User: The target is an RNA polymerase sigma-70 factor (ECF subfamily) from Prolixibacteraceae.

Target sequence: MNFKLTKTIPNTALQTEKQFESVFREYFVRLCCFADRYTNNAEESKEVVQDVFLKVWNKRDLLPLDDDLKFYLFRSVKNACLNMLQHKRVVDKFQSVLYLLYAANEKDNMVVQSLEAAELQDEINAAIAGLPSECRRIFLLSRESGLKYAEIAEELNISVKTVETQMSRALSCLRSSLKDYL

Starting binder: DLEEEIEEVLEEIEESDLDPFDRYRKKVEFFARKMQEALESGDEEQAEKLYELFEKYVKKLRVYKVLSPPEQ

The two are predicted to dock like this:
């Protein structure tokens, strides 16, 4: 019959700039609102959606023009938002690395102590709390108060040898409690 | 190959004449630099693996410091 007439259906003309503009007008704001739930940042949401539409334009000959396009758009925006959040987490980790690297290179022990993870600090504090009271007191005067052994001996009215013995006892207990880290 | 480089550097540091604190510090510095390099090349998966190694040795450094009196 008339194969030639059926092949000239104008649907291919609808894969043009006009059709793209129609999709853009229908979905742009909806996709920005959707993206905002991930980004909590209106400017980043607009950038993500704009990038998705740029990709849609570049791939327009390969993309569906039916209800599957809506699914493709929302999936594309979701994936782009999740990738952006992953990049932000990596950047945050890198900033933490720089901060910790500065502390590792510094001779100031206070900075190193302030940078540890909360979980490790809790384990260190528990190990210190588990020390016998005599040696714990001496350990804390040395490490948190910065007293030399002679100063600790004077403060507690005991011999320097007793301070040395109690410190050795404290370090032995702590080494046992924290051995998995060494 | 990064894994081979890691093994070689860790062995070199362990065989050095440095004290244990400085050995841990050098390992921390090495992994921080490798993480920076991975991020600059866009390899985020490798950067996260290197971050885990960095954090491991920061914890070792911190615990070592707790166990070492300032005057010893």
């Amino acid at each position: 019959m008339n194969f030639k007439l059926t092949k000239t259906i104008p649907n291919t003309a609808l894969q043009t700039e006009k059709q793209f503009e129609s999709v853009f007008r229908e979905y742009f704001v909806r996709l920005c609102c959707f993206a905002d739930r991930y980004t909590n940042n209106a400017e980043e949401s607009k950038e993500v959606v704009q990038d998705v539409f740029l990709k849609v334009w570049n791939k327009r000959d390969l993309l569906p023009l039916d209800d599957d396009l809506k699914f493709y758009l929302f999936r594309s925006v979701k994936n782009a938002c999740l990738n952006m959040l992953q990049h932000k987490r990596v950047v945050d980790k890198f900033q933490s690395v720089l901060y910790l690297l500065y502390a590792a290179n510094e001779k100031d022990n206070m900075v190193v102590q302030s940078l540890e993870a909360a979980e490790l600090q809790d384990e260190i504090n528990a190990a210190i709390a588990g020390l016998p009271s005599e040696c714990r007191r001496i350990f804390l005067l040395s490490r948190e108060s910065g007293l030399k052994y002679a100063e600790i001996a004077e403060e507690l009215n005991i011999s320097v040898k007793t301070v040395e013995t109690q410190m050795s006892r404290a370090l032995s207990c702590l080494r046992s409690s924290l051995k998995d880290y060494l | 190959d990064l894994e081979e480089e890691i093994e070689e550097v860790l062995e070199e540091i362990e065989e050095s004449d440095l004290d244990p604190f400085d050995r841990y510090r050098k390992k921390v510095e090495f992994f921080a630099r490798k993480m920076q390099e991975a991020l600059e090349s866009g390899d985020e998966e490798q950067a996260e693996k290197l971050y885990e190694l960095f954090e491991k040795y920061v914890k070792k450094l911190r615990v070592y410091k707790v166990l070492s009196p300032p005057e010893q």

All structures and changes in binding here are computed, not measured.

True or false: relative to the starting binder, Q36D, E44Q and V63Y together would favor binding.

Model: False; they are predicted to disfavor it strongly. Originally, Q36 rests on target F94, E44 hydrogen-bonds to target H87, and V63 nestles among target L178, Y181 and L182. Tyrosine may be too bulky there, but the variant has no reliable pose, so the cause is uncertain.

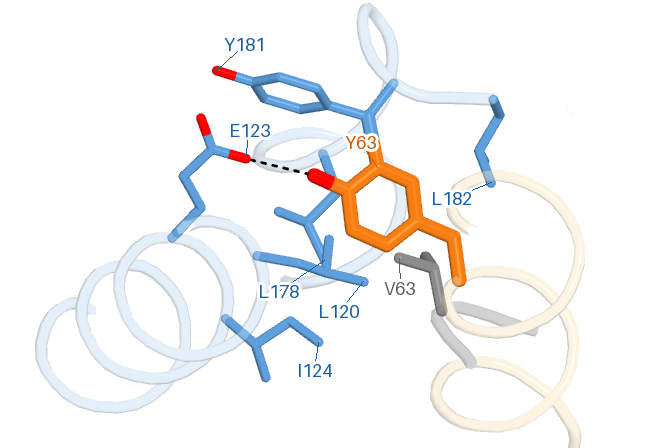
V63Y near target L178, Y181 and L182, with the old side chain gray, the new one orange and target residues blue. In every panel, a dashed line is a polar contact in that particular model; only those that persist from model to model count as bonds in the text.

User: Explain what K59L does to binding.

Model: It impairs predicted binding. K59, in the binder's third helix, lies against target L120 and Y181, while leucine keeps only L120. Lysine's longer chain probably reaches the aromatic ring better, and new contacts elsewhere do not compensate.

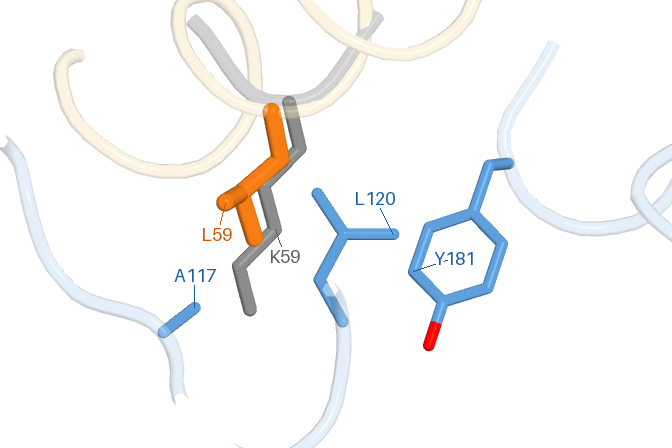
K59L with target A117, L120 and Y181.

User: What do A32R, L39K and R62K do to binding?

Model: They weaken it in the prediction. In the parent sequence, A32 touches target L101, L39 meets target V90 and F94, and R62 meets target Q113 and L120. Adding charges beside hydrophobic residues could be costly, but this design's placement is too uncertain to tell.

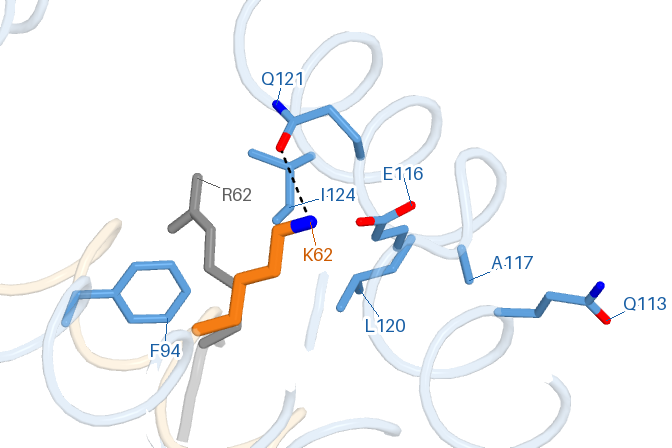
R62K with target Q113, L120 and Q121.

User: True or false: P70D would favor binding.

Model: False; predicted binding is essentially unaffected. P70, in the binder's tail, only grazes target S142 and R143, and aspartate makes no lasting contact, so little seems to be at stake. The starting binder remains the parent sequence.

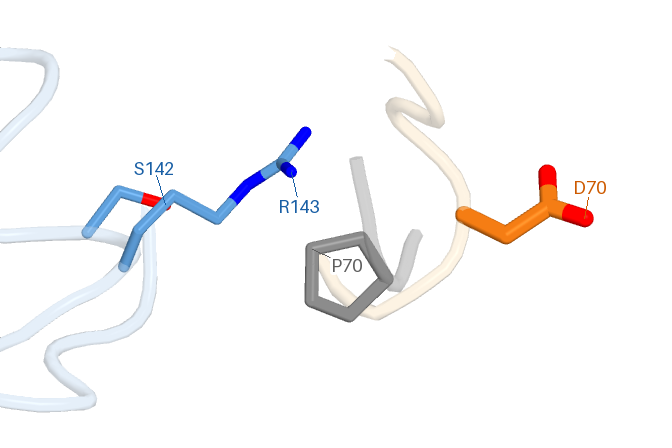
P70D with target S142 and R143.

User: Explain what F21R, E45D and S68E do to binding.

Model: They enhance predicted binding, and this design becomes the parent sequence. D45 hydrogen-bonds to target Q86, where E45 had no stable partner. Position 21 stays off the target, and position 68 keeps its backbone hydrogen bond to target R143. Binder E48 also gains a salt bridge to target R89, while binder V58 and P70 pick up target V112 and M167. These added contacts may explain the gain, though no single substitution can be credited.

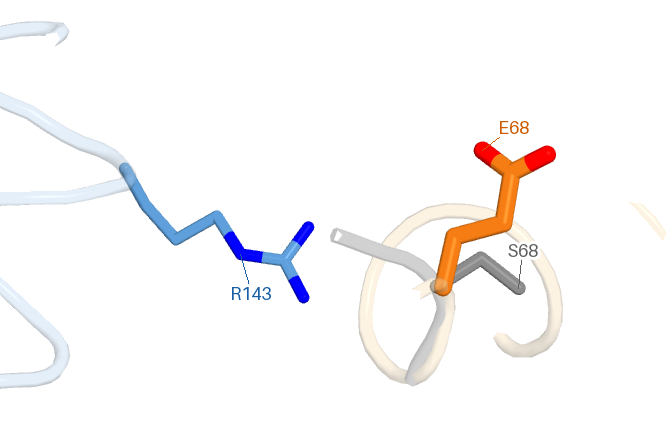
S68E with target R143.

User: What does E48D do to binding?

Model: Nothing notable; predicted binding holds steady, and the parent sequence keeps E48. That glutamate pairs with target R89 and K93, hydrogen-bonds to Q86 and touches V90. The shorter aspartate retains only the K93 salt bridge, suggesting that the extra reach is dispensable.

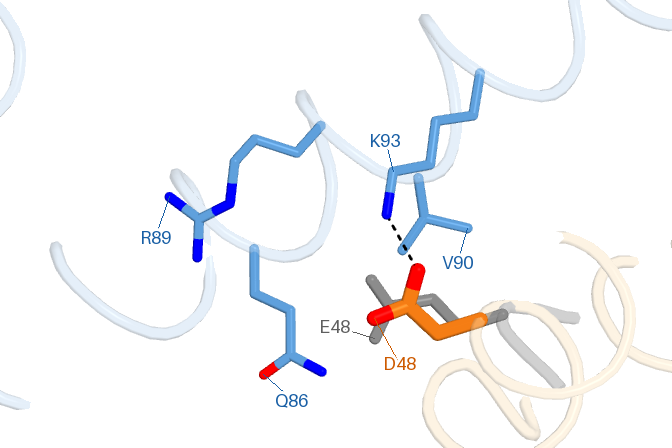
E48D with target Q86, R89, V90 and K93.

User: True or false: R25K would favor binding.

Model: False; binding is expected to stay about the same, so R25 stays. Neither side chain holds a contact with the target from this spot in the second helix, and the charge is conserved. Binder V58 loses target V112 at no evident cost.

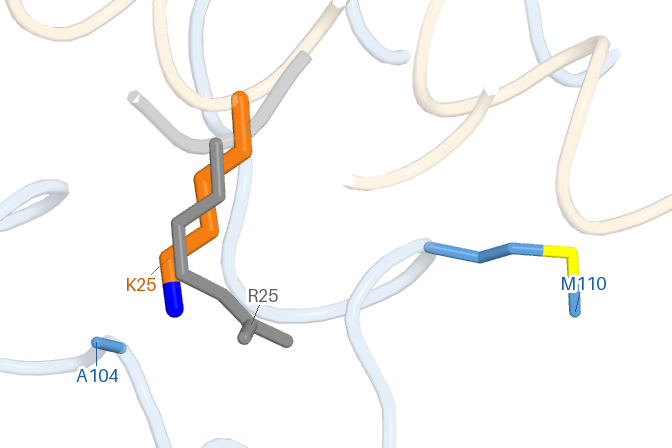
R25K with target A104 and M110.

User: Explain what Y24F does to binding.

Model: It enhances modelled binding and is carried forward. Y24 has no persistent contact, whereas phenylalanine settles against target L100, A104 and V111. Removing the hydroxyl probably lets the ring enter this nonpolar patch without burying a polar group. Nearby, binder V28 gains target L100 and L101, although some contacts elsewhere lapse.

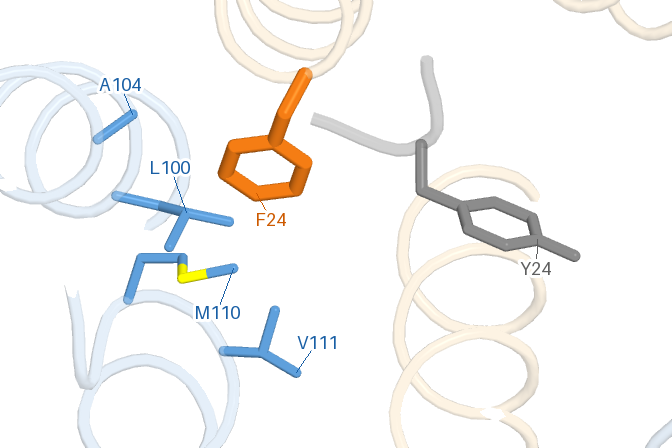
Y24F with target L100, A104 and V111, the old binder overlaid on the new pose.

User: What do E29T, L67W and E71R do to binding?

Model: They weaken predicted binding greatly, and the binder shifts. L67 sits against target L174, R175 and L182, but tryptophan finds no stable contact. T29 only brushes target L101, which E29 lay against, and R71 loses a marginal contact with target K148. An oversized ring at 67 is a plausible cause, though it is not tested alone.

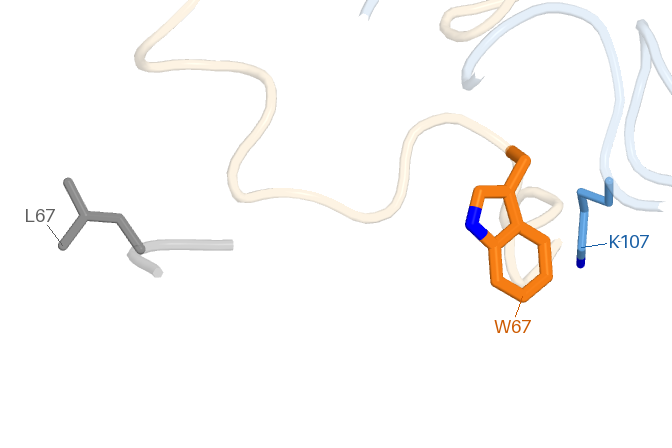
L67W with target K107, the old binder overlaid on the new pose.

User: True or false: E29R, E48F and E68L would favor binding.

Model: False; the prediction is much weaker binding. F48 still touches target Q86, R89 and V90, but cannot form glutamate's hydrogen bond or salt bridges. R29 keeps target L101, and L68 keeps the backbone bond to target R143, although binder K65 loses its own. Since aspartate is tolerated at 48, losing the charge there may matter, but these substitutions remove three acidic groups at once.

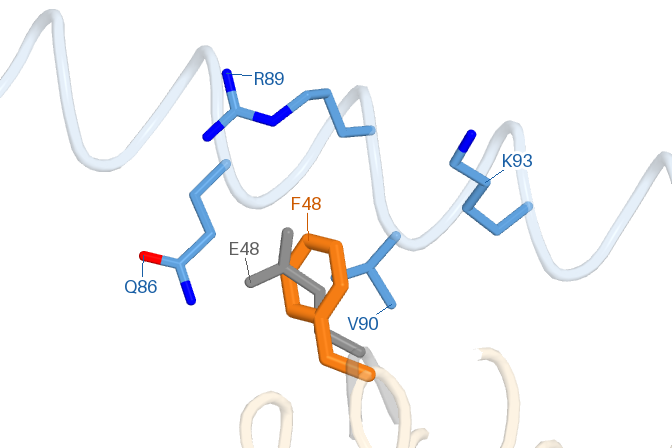
E48F with target Q86, R89, V90 and K93.

User: Explain what R21L, R25K, E44Y and Y64Q do to binding.

Model: They enhance predicted binding, giving a new parent sequence. Y44 trades glutamate's hydrogen bond to target H87 for broader packing along N83, Q86 and H87, and binder A47 now touches target V90. K25 adds target A104 to its N105 contact. Meanwhile, L21 gives up arginine's contacts with target N105 and K107, and Q64 loosens tyrosine's hold on target L182. The ring at 44 may drive the gain, but its effect is not isolated.

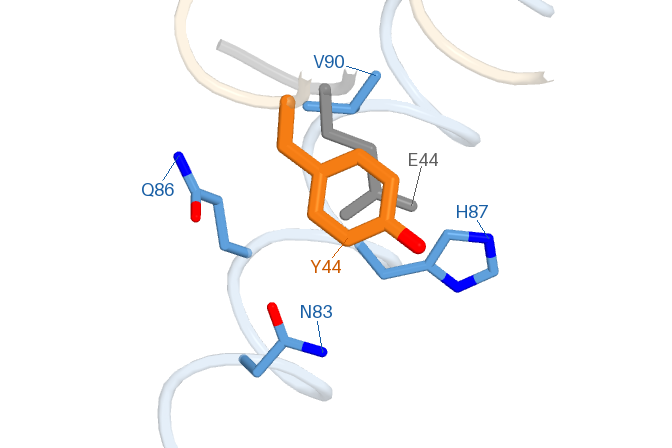
E44Y with target N83, Q86, H87 and V90.

User: What does F54H do to binding?

Model: It sharply weakens predicted binding. F54, in the third helix, covers target V97 and L100, while histidine keeps only V97. Binder V58 and R62 also lose target L115 and V112. A smaller, more polar ring probably suits this hydrophobic surface poorly and loosens the neighboring packing.

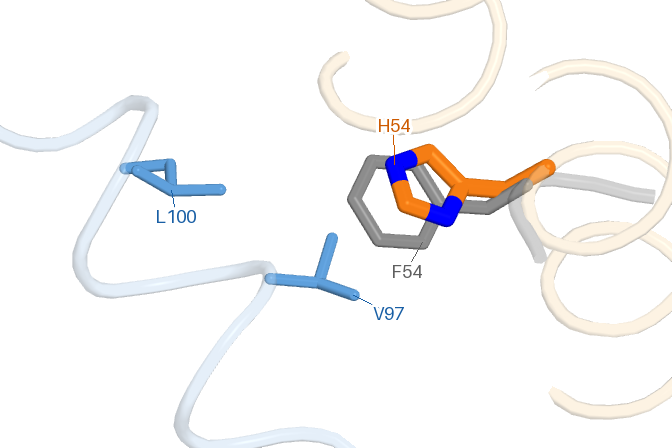
F54H with target V97 and L100.

User: True or false: V28A, F54H, K59L and R62M would favor binding.

Model: False; they are predicted to disfavor it heavily. A28 loses target L101, H54 loses L100, L59 loses Y181, and M62 cannot make arginine's hydrogen bond to Q121. Binder F24 also leaves target L100 and A104. New contacts around target A117 do not compensate, and F54H alone could account for a large drop.

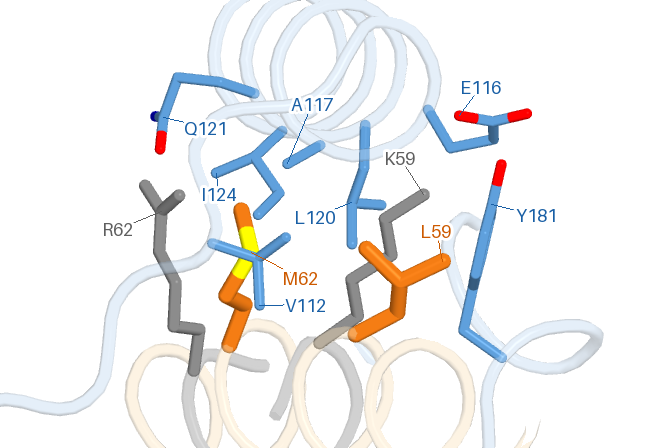
R62M and K59L with target A117, L120, Q121 and Y181.

User: Explain what E29L, F54H and K59L do to binding.

Model: They severely impair computed binding. L29 moves from target L101 to M110, and both H54 and binder F24 lose target L100. L59 retains target Y181 this time, so the disrupted packing around L100 looks the likelier cause.

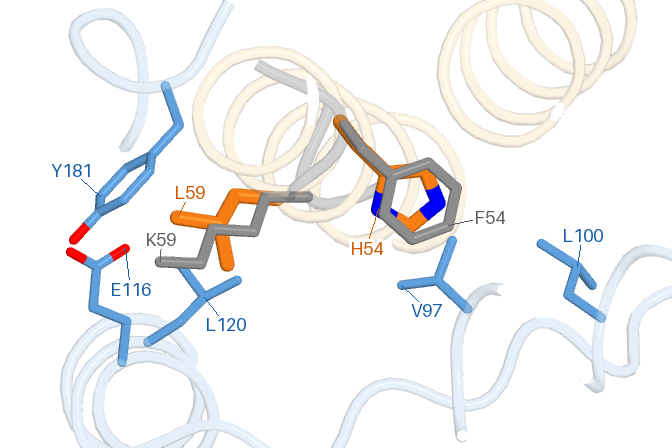
K59L and F54H with target V97, L100, L120 and Y181.

User: What do E15N, V28A and R62M do to binding?

Model: They weaken predicted binding, so the parent sequence stands. Position 15, in the first helix, stays off the target. A28 still touches target L101, though with less side chain to offer. M62 keeps target L120 and gains E116 and A117, but loses V112 and the hydrogen bond to Q121. Either the smaller residue at 28 or the loss of arginine could be responsible.

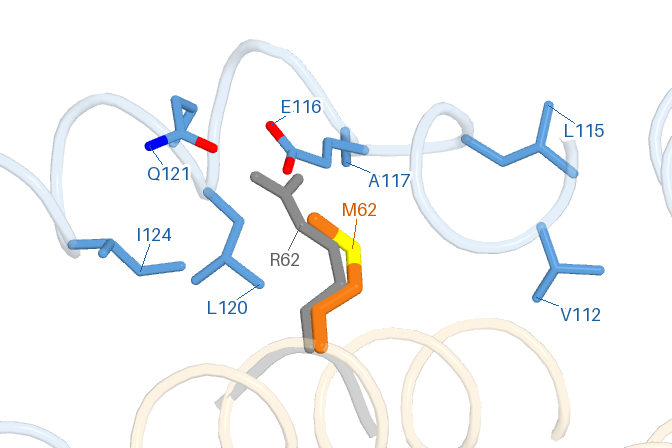
R62M with target V112, E116, A117, L120 and Q121.

User: Which design is best overall, and what does this target want from a binder?

Model: The best carries F21L, Y24F, R25K, E44Y, E45D, Y64Q and S68E. It is predicted to bind far better than the starting binder, with a confidently modelled interface.

Final binder: DLEEEIEEVLEEIEESDLDPLDRFKKKVEFFARKMQEALESGDYDQAEKLYELFEKYVKKLRVQKVLEPPEQ

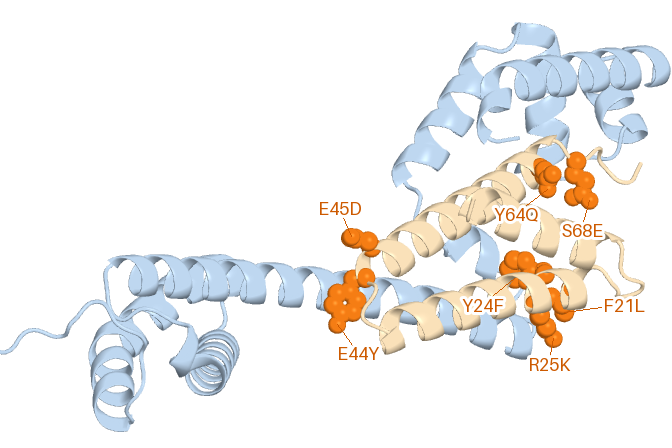
The final complex, with the target pale blue, the binder pale orange and side chains that differ from the start as orange spheres.

The predictions favor nonpolar rings at binder positions 24 and 54, against the target patch spanning V97, L100 and A104. They also favor lysine over leucine at 59, beside target L120 and Y181. Single substitutions support each of these choices.

Other preferences rest on combined changes and are less certain. The target's polar stretch from N83 to K93 appears to suit binder Y44, D45 and an acidic residue at 48. Binder V28 and L39 supply hydrophobic packing, R62 hydrogen-bonds to target Q121, and the aliphatic V63 and L67 fit the surface from target L174 to L182. Binder positions 66 and 68 hold target R143 through backbone hydrogen bonds.

Above all, the predictions argue against polar rings facing target L100. More tentatively, they discourage bulky aromatics at binder positions 48, 63 and 67, added charges at 32 and 39, and pairing alanine at 28 with methionine at 62.